Minibinder design against a bacterial 2-deoxy-D-gluconate 3-dehydrogenase

The target was a bacterial 2-deoxy-D-gluconate 3-dehydrogenase, possibly a single domain of the enzyme. Its site consisted of a beta strand, the loops at either end of it and neighboring helical surfaces. The binder was a 65-residue miniprotein. All structures and outcomes described here were model predictions, and none came from an experiment.

Target sequence: MHRADEAFGPIDVLINNAGVEPGAKTYMMIDDEDWDTVFETNLKSAWALSQVYTEHVIQGDRKRGNIVNISSITDRRTIKGQFPYAISKAGLTRMTEVLALEAPRYGIRVNALAPGYILTDVSRVLLESDQAPEFEQRIPMRRFGQFEDLDGPLLLLVSEASRYMNGTVVIVDGGHTCASL

Starting binder sequence: MTIKDAFEIARIIKKKIPDAKIILAVSSDGKHFVLAAFSEKDELIIPFNSDDDKDEVEKKAKSLS

The two are predicted to dock like this:
């Protein structure tokens, strides 16, 4: 019996956008539940879903897929109070590179977007706090990003314009990771 | 609605609109998601998420032309 899903894969792009943080806690304040939740959510789920997505692509006729992992500049630059979060994002960036090596045999490319400080409803509490001017001053462009600043980079990664990009991390941070020590 | 339900509905959308581009954005451990289907001209056709009712979204997908 010929199935319609064998003609076309129904999901063209998978975006792994998991990201939880247990709050501003140093390594001595993190408990096992904080650790397990962060790693299960931010890292393990991305791997597990990438497997399911790959199985889906393999069953499709075109054998083509695209995975975008939402990482963070904390994958390479750190701040106090992000202990398991920063580690999970570093793991996700490295996972992107490993998947980029292993997934092309299935027609799948894998890239990451690494945002800096972006003003969202969730981050607004921190980024409009008393500490915000200090964080903002450290960014070379001297402002937080807006949610819309991610639109172009994300459109690049999800579209055919990025068809030869594989294993790349696109940083969108106003120069933050380039800032002087 | 589960991620497996989203895959089923995505198949319906592709059957109705073969040129649609379907993007699935998944958060948490695969329980929270957003799916959006776009036309060739990047116009939004149908969006839904994990909080939506499967039967309602499935009916909308089957009514696409």
């Amino acid at each position: 019996m010929h199935r319609a899903d064998e003609a076309f894969g129904p999901i063209d792009v998978l975006i792994n956008n998991a990201g939880v943080e247990p709050g501003a806690k140093t390594y001595m304040m993190i408990d096992d539940e904080d650790w397990d939740t962060v790693f299960e959510t931010n890292l393990k789920s991305a791997w597990a879903l990438s497997q399911v997505y790959t199985e889906h692509v393999i069953q499709g006729d075109r054998k083509r897929g695209n995975i975008v992992n939402i990482s963070s500049i904390t994958d390479r630059r750190t701040i106090k109070g992000q202990f398991p979060y920063a580690i999970s994002k570093a793991g996700l960036t490295r996972m992107t590179e490993v998947l980029a090596l292993e997934a092309p045999r299935y027609g799948i490319r894998v890239n990451a977007l690494a945002p800096g400080y972006i003003l969202t409803d969730v981050s607004r509490v921190l980024l409009e706090s008393d500490q915000a001017p200090e964080f903002e001053q450290r960014i070379p462009m001297r402002r937080f990003g807006q949610f819309e600043d991610l639109d172009g980079p994300l459109l690049l990664l999800v579209s055919e314009a990025s068809r030869y990009m594989n294993g790349t991390v696109v940083i969108v941070d106003g120069g933050h990771t380039c800032a002087s020590l | 609605m589960t991620i497996k339900d989203a895959f089923e509905i995505a198949r319906i959308i592709k059957k109705k609109i073969p040129d649609a581009k379907i993007i699935l954005a998944v958060s948490s451990d695969g329980k929270h998601f957003v799916l959006a289907a776009f036309s060739e001209k990047d116009e939004l056709i149908i969006p839904f998420n994990s909080d939506d009712d499967k039967d309602e979204v499935e009916k909308k997908a089957k009514s696409l032309s």

In the starting model, the binder's first strand paired with the target's backbone from Asp12 to Asn17. The binder's first helix lay against target Pro10, Ile11, Val52 and His56, and its Lys14 formed a salt bridge with target Asp12. A script chose the replacements, and each mutant was compared with the template, meaning the best design up to that point.

1. Binder Ser28 to Gly appeared, in the prediction, to help binding greatly. Ser28 sat in the loop after the first strand and only grazed target Ala18, Thr41 and Ser45. Gly28 made a backbone hydrogen bond with target Gly19, and the adjacent binder Ser27 came to rest against target Asn17. Binder Arg11 and Ile22 lost contact with target Pro10. Glycine has no side chain and can adopt backbone angles that are difficult for other residues, which probably let the pairing continue farther along the target. This mutant became the template.

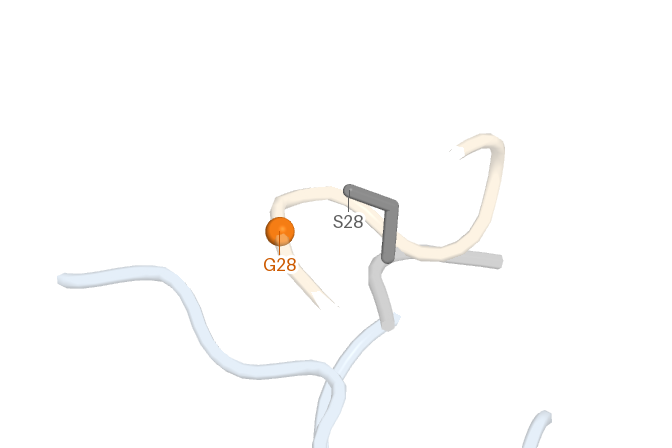
Binder Ser28 to Gly, with the old binder superposed on the new pose and no target residue near enough to draw; close-ups show the old side chain in gray, the new one in orange and target residues in blue. Throughout, dashed lines are the polar contacts of just the one model drawn; a bond that most other predictions lack is treated as absent in the text.

2. Binder Phe7 to Thr, Leu24 to Asp and Ala25 to Ile together sent predicted affinity sharply down. In the template, Phe7 on the first helix lay against target Ile11 and His56. On the strand, Leu24 touched target Ile11 and Leu14, and Ala25 touched target Ile15. The mutant could not be placed reliably on the target, so its contacts were unknown. Losing an aromatic ring and putting a charge among hydrophobic side chains were both plausible causes, but the replacements could not be judged separately. The template was kept.

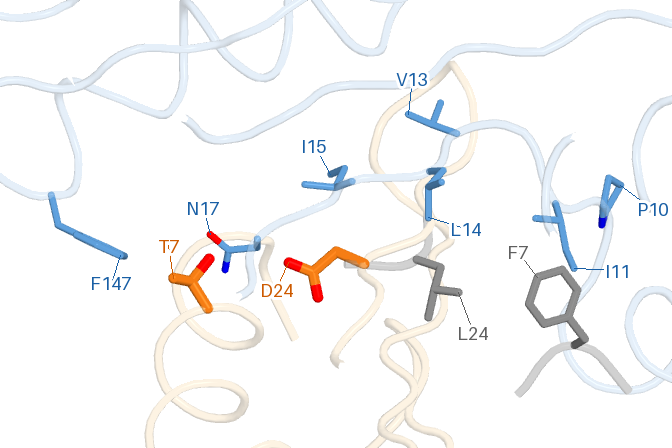
Binder Leu24 to Asp and Phe7 to Thr, with target residues including Ile11, Leu14 and Ile15.

3. With binder Lys21 to Phe, the predicted strength of binding grew. Lys21, at the start of the first strand, had leaned on target Asp12 and formed a hydrogen bond to the backbone of target Val158. Phe21 gave up that bond but lay against both Asp12 and Val13 of the target. Elsewhere, binder Phe7 gained contact with target Val52 and Tyr53, while binder Ile23 lost target Val158. The extra hydrophobic packing seemed to outweigh the hydrogen bond from a flexible lysine. Phe21 was carried into the template.

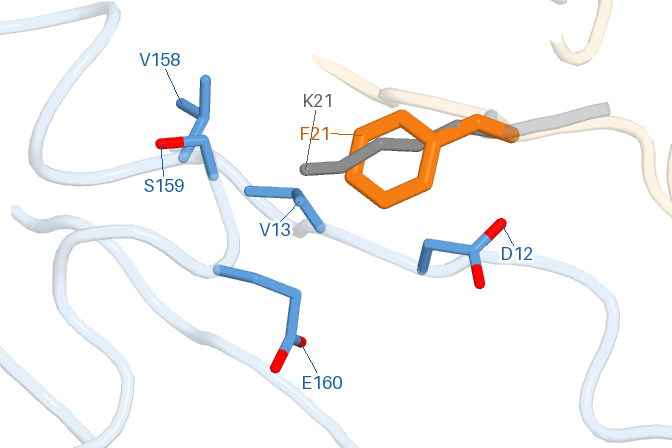
Binder Lys21 to Phe, with target residues including Asp12, Val13 and Val158.

4. The binder Lys15 to Tyr mutant was predicted to perform on a par with the template. Lys15, on the first helix, only brushed target Asp5, and Tyr15 made no consistent contact with the target. The position apparently lay too far out for an aromatic ring to find a partner, and the lysine's charge seemed to have contributed little. Lys15 was retained.

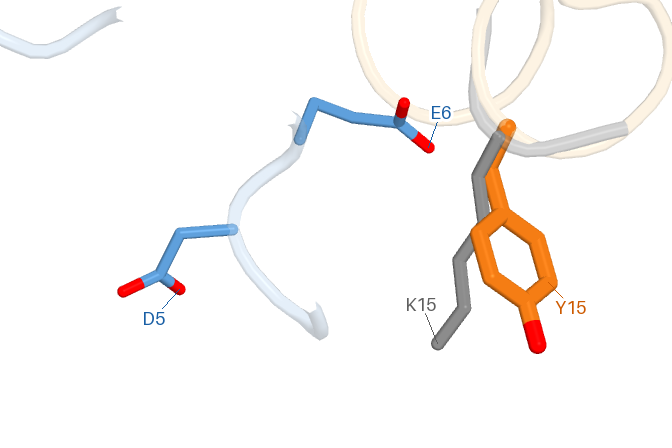
Binder Lys15 to Tyr, with target Asp5 and Glu6.

5. Binder Ala25 to Asn looked neutral for predicted binding. Ala25, in the paired strand, rested on target Ile15. Asn25 kept that contact and added a hydrogen bond to target Asn17. Polar groups must shed water to bond with each other, which may explain why the added bond brought no clear gain. The template was unchanged.

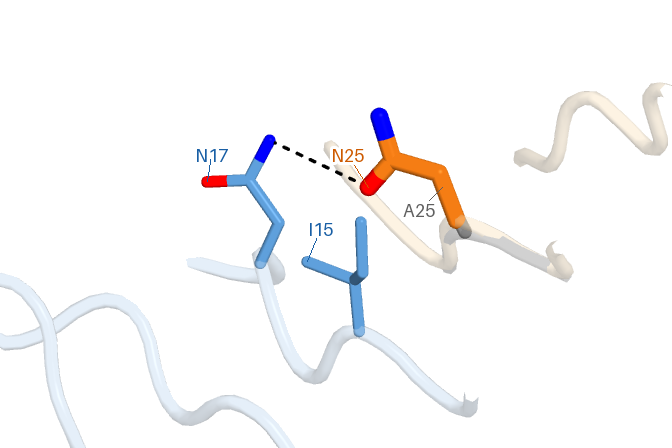
Binder Ala25 to Asn, with target Ile15 and Asn17.

6. Binder Phe21 to Val moved predicted affinity down. Val21 still touched target Asp12 but no longer reached target Val13. Binder Phe7 lost target Val52 and Tyr53, and binder Ala10 lost target Ile11, although binder Ile23 regained target Val158. This largely reversed the contact changes of mutant 3. Hydrophobic character alone therefore seemed insufficient at position 21, where the broad ring may also have helped seat the helix. Phe21 stayed in the template.

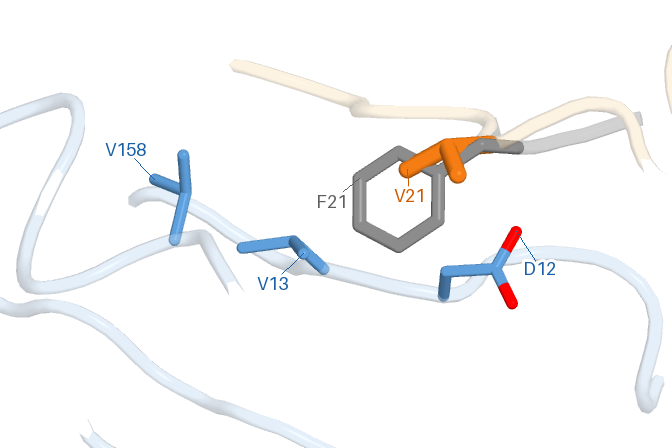
Binder Phe21 to Val, with target Asp12, Val13 and Val158.

7. With binder Lys15 to His, the predicted strength of binding held about steady. The faint contact between Lys15 and target Asp5 disappeared, and His15 found no regular partner on the target. Together with the tyrosine result, this suggested that this helix position contributed little to the interface. The replacement was not adopted.

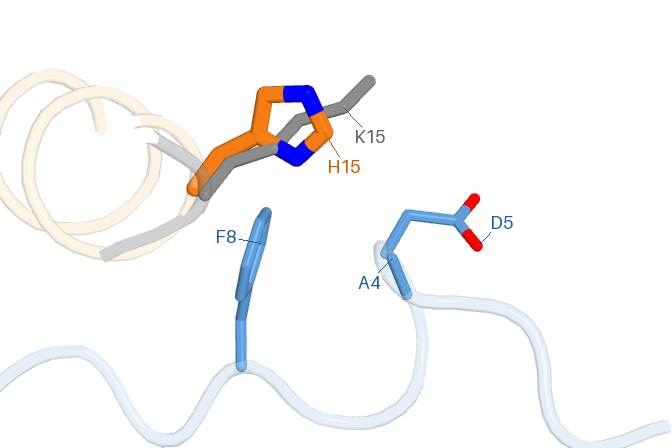
Binder Lys15 to His, with target Ala4, Asp5 and Phe8.

8. The mutant combining binder Ile3 to Leu, Ile23 to Phe and Leu35 to Met was predicted to perform far worse than the template. On the first helix, Ile3 had sat against target Leu49, which Leu3 only skimmed. On the first strand, Ile23 had covered target Val13 and Ile15, whereas Phe23 touched Val13 and Val158 and left Ile15. On the second strand, Met35 made fuller contact with target Ile11 than Leu35 had. Binder Phe7 also lost target Tyr53. All the replacements were hydrophobic, so a poorer match of shape was a likely explanation, though none could be singled out. The template was kept.

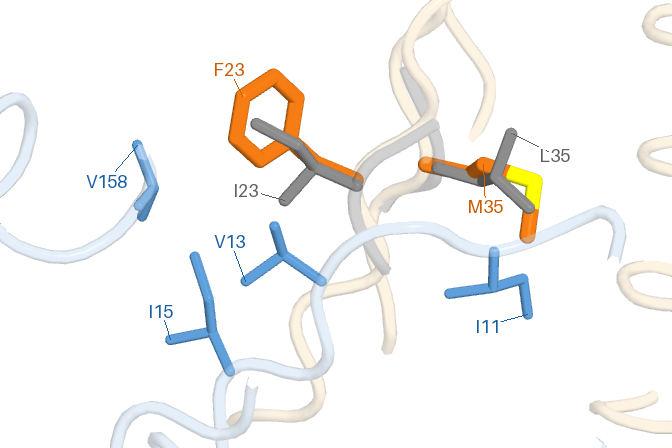
Binder Ile23 to Phe and Leu35 to Met, with target Ile11, Val13, Ile15 and Val158.

9. Binder Ala10 to Val, Phe21 to Tyr and Ile22 to Phe together appeared to hurt predicted binding severely. In the template, Ala10 on the helix touched target Pro10 and Ile11, and Phe21 lay on target Asp12 and Val13. Ile22 rested on target Ile11 while its backbone bonded to target Asp12 and Val13. No dependable model of the bound mutant emerged. Each replacement added bulk around the same short stretch of the target, so crowding was plausible, but their separate effects were unknown. None was carried forward.

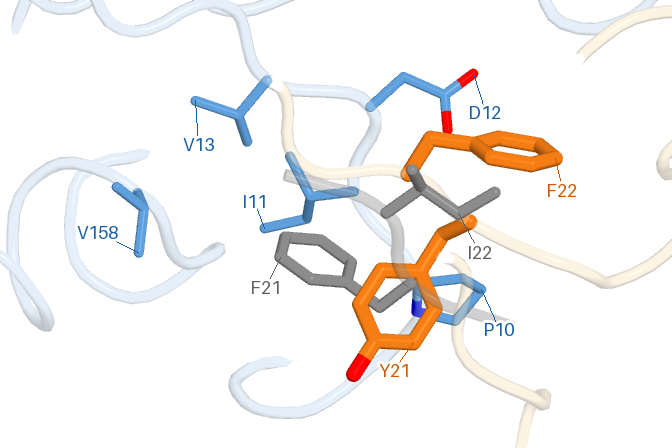
Binder Ile22 to Phe and Phe21 to Tyr, with target residues including Ile11, Asp12 and Val13.

10. Binder Leu24 to Val brought predicted affinity down. Leu24, in the middle of the paired strand, reached both Ile11 and Leu14 of the target. Val24 preserved the backbone hydrogen bonds to target Val13 and Ile15 and the contact with Ile11, but lost Leu14. Binder Ser27 also lost target Asn17. Valine generally suits beta strands, but here it was probably too short to fill the hydrophobic space. Leu24 remained in the template.

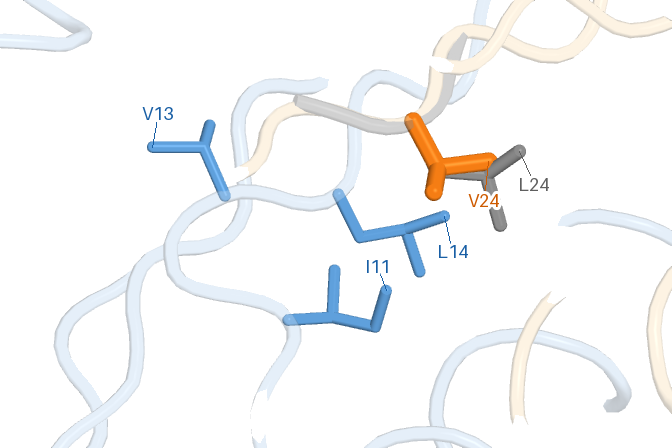
Binder Leu24 to Val, with target Ile11, Val13 and Leu14.

11. With binder Ile22 to Val, the predicted strength of binding increased. Like Ile22, Val22 lay against target Ile11, and its backbone made the same hydrogen bonds to target Asp12 and Val13. The contacts therefore did not explain the gain. One possibility was that trimming a methyl group eased a tight fit while preserving a branched side chain well suited to a strand. This mutant became the template.

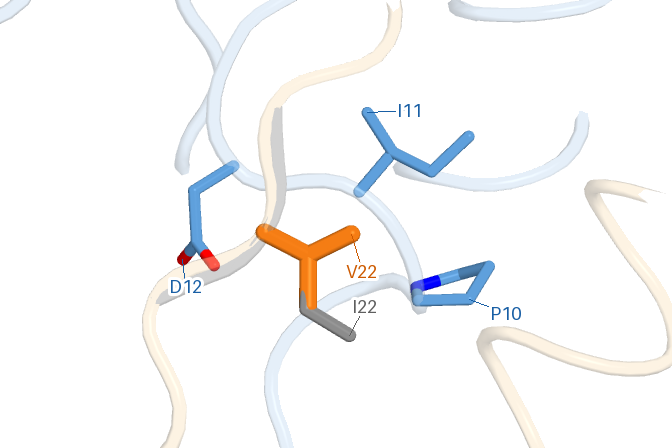
Binder Ile22 to Val, with target Pro10, Ile11 and Asp12.

12. The mutant combining binder Arg11 to His, Ala25 to Glu and Pro47 to Ala was predicted to perform better than the template. At this stage, Arg11 on the helix touched target Pro10 and formed a hydrogen bond to target Gln59, whereas His11 only grazed Pro10. Glu25 kept the contact that Ala25 had with target Ile15, and it also lay against target Asn17 and formed a hydrogen bond with it. Position 47, in the third strand, had no consistent target contact before or after, so any effect of removing the proline was presumably indirect. Glu25 may have helped, but Asn25 had bonded to the same residue without a gain, and no mutant isolated any of these replacements. All three entered the template.

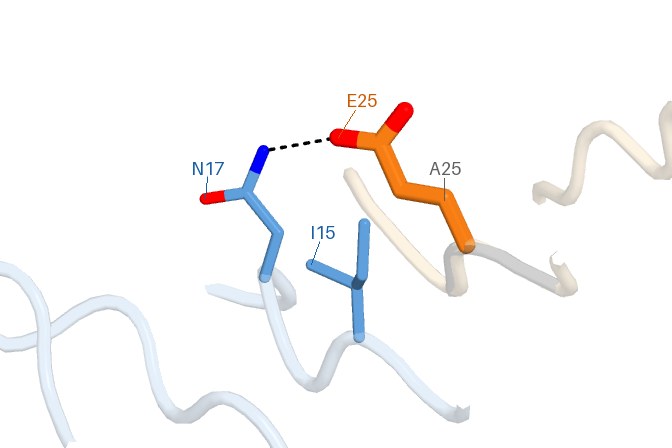
Binder Ala25 to Glu, with target Ile15 and Asn17.

13. Binder Leu24 to Gln appeared to hurt predicted binding greatly. Gln24 maintained the backbone pairing with target Val13 and Ile15 and still touched target Ile11, but like Val24 it lost target Leu14. Glutamine is long enough to stand in for leucine, so the likely extra cost was a polar amide in hydrophobic surroundings. Intact backbone bonds did not seem to compensate for an unsuitable side chain. The template was kept.

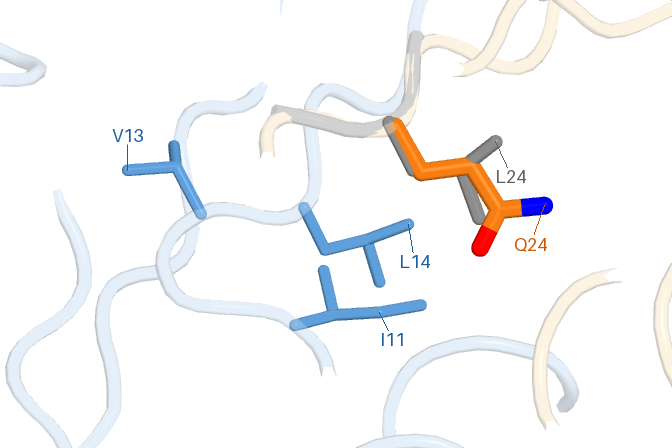
Binder Leu24 to Gln, with target Ile11, Val13 and Leu14.

14. Binder Ala10 to Tyr drove predicted affinity far down. The small methyl group of Ala10 had fitted against target Pro10 and Ile11, and the mutant gave no trustworthy bound structure. The helix probably approached the target too closely here to leave room for a ring. This was consistent with mutant 9, which also enlarged position 10, although alongside other replacements. Ala10 was retained.

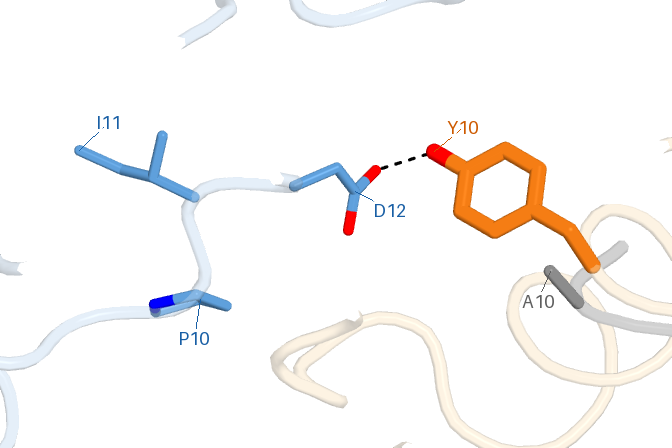
Binder Ala10 to Tyr, with target Pro10, Ile11 and Asp12.

15. With binder Ala20 to Glu, the predicted strength of binding shrank sharply. Both side chains, in the loop leading into the first strand, made only slight contact with target Asp12. In the mutant, however, binder Lys14 lost its salt bridge with Asp12, and binder Phe7 lost target Tyr53. The new negative charge may have repelled Asp12 or drawn Lys14 away from it. The template was unchanged.

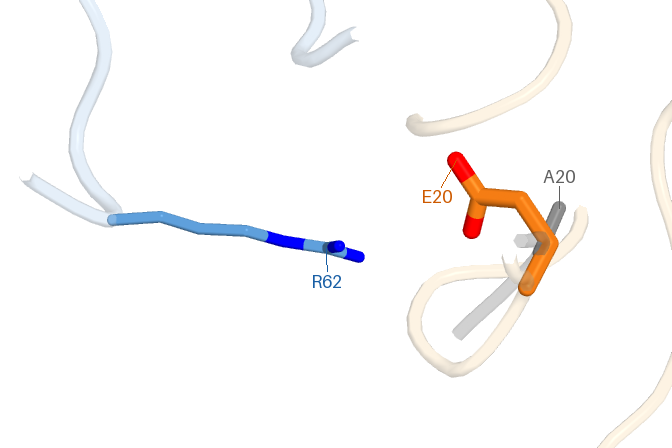
Binder Ala20 to Glu, with target Arg62.

The best design overall was mutant 12, which carried Arg11 to His, Lys21 to Phe, Ile22 to Val, Ala25 to Glu, Ser28 to Gly and Pro47 to Ala. It was predicted to bind far better than the starting design, and its interface was modelled with confidence.

Final binder sequence: MTIKDAFEIAHIIKKKIPDAFVILEVSGDGKHFVLAAFSEKDELIIAFNSDDDKDEVEKKAKSLS

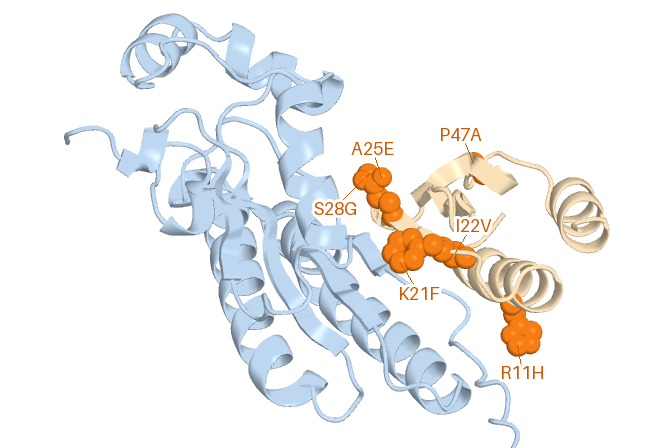
The whole final complex, with the target in pale blue, the binder in pale orange and the side chains that differ from the start as orange spheres.

Overall, the predictions favored a binder strand that paired with the target from Asp12 through Gly19. Binder Val22, Leu24 and Val26 supplied the central backbone hydrogen bonds, and a glycine at position 28 extended the pairing. The preferred side chains along this strand were an aromatic ring at 21 over target Val13, a compact branched residue at 22 against target Ile11, and a leucine at 24 reaching target Leu14. Binder Ile23 covered target Val13 and Ile15. Position 25 accepted polar residues facing target Asn17, although their own benefit was not established.

On the binder helix, the predictions favored a small residue at 10 against target Pro10 and Ile11. The best model also retained binder Ile3 on target Leu49, binder Phe7 among target Ile11, Val52, Tyr53 and His56, and the salt bridge from binder Lys14 to target Asp12, though none of these was replaced on its own. Binder position 15 made little difference. The choices to avoid, according to the predictions, were a bulky residue at binder position 10, an acidic one at 20, a small one such as valine at 21, and a shorter or polar one at 24.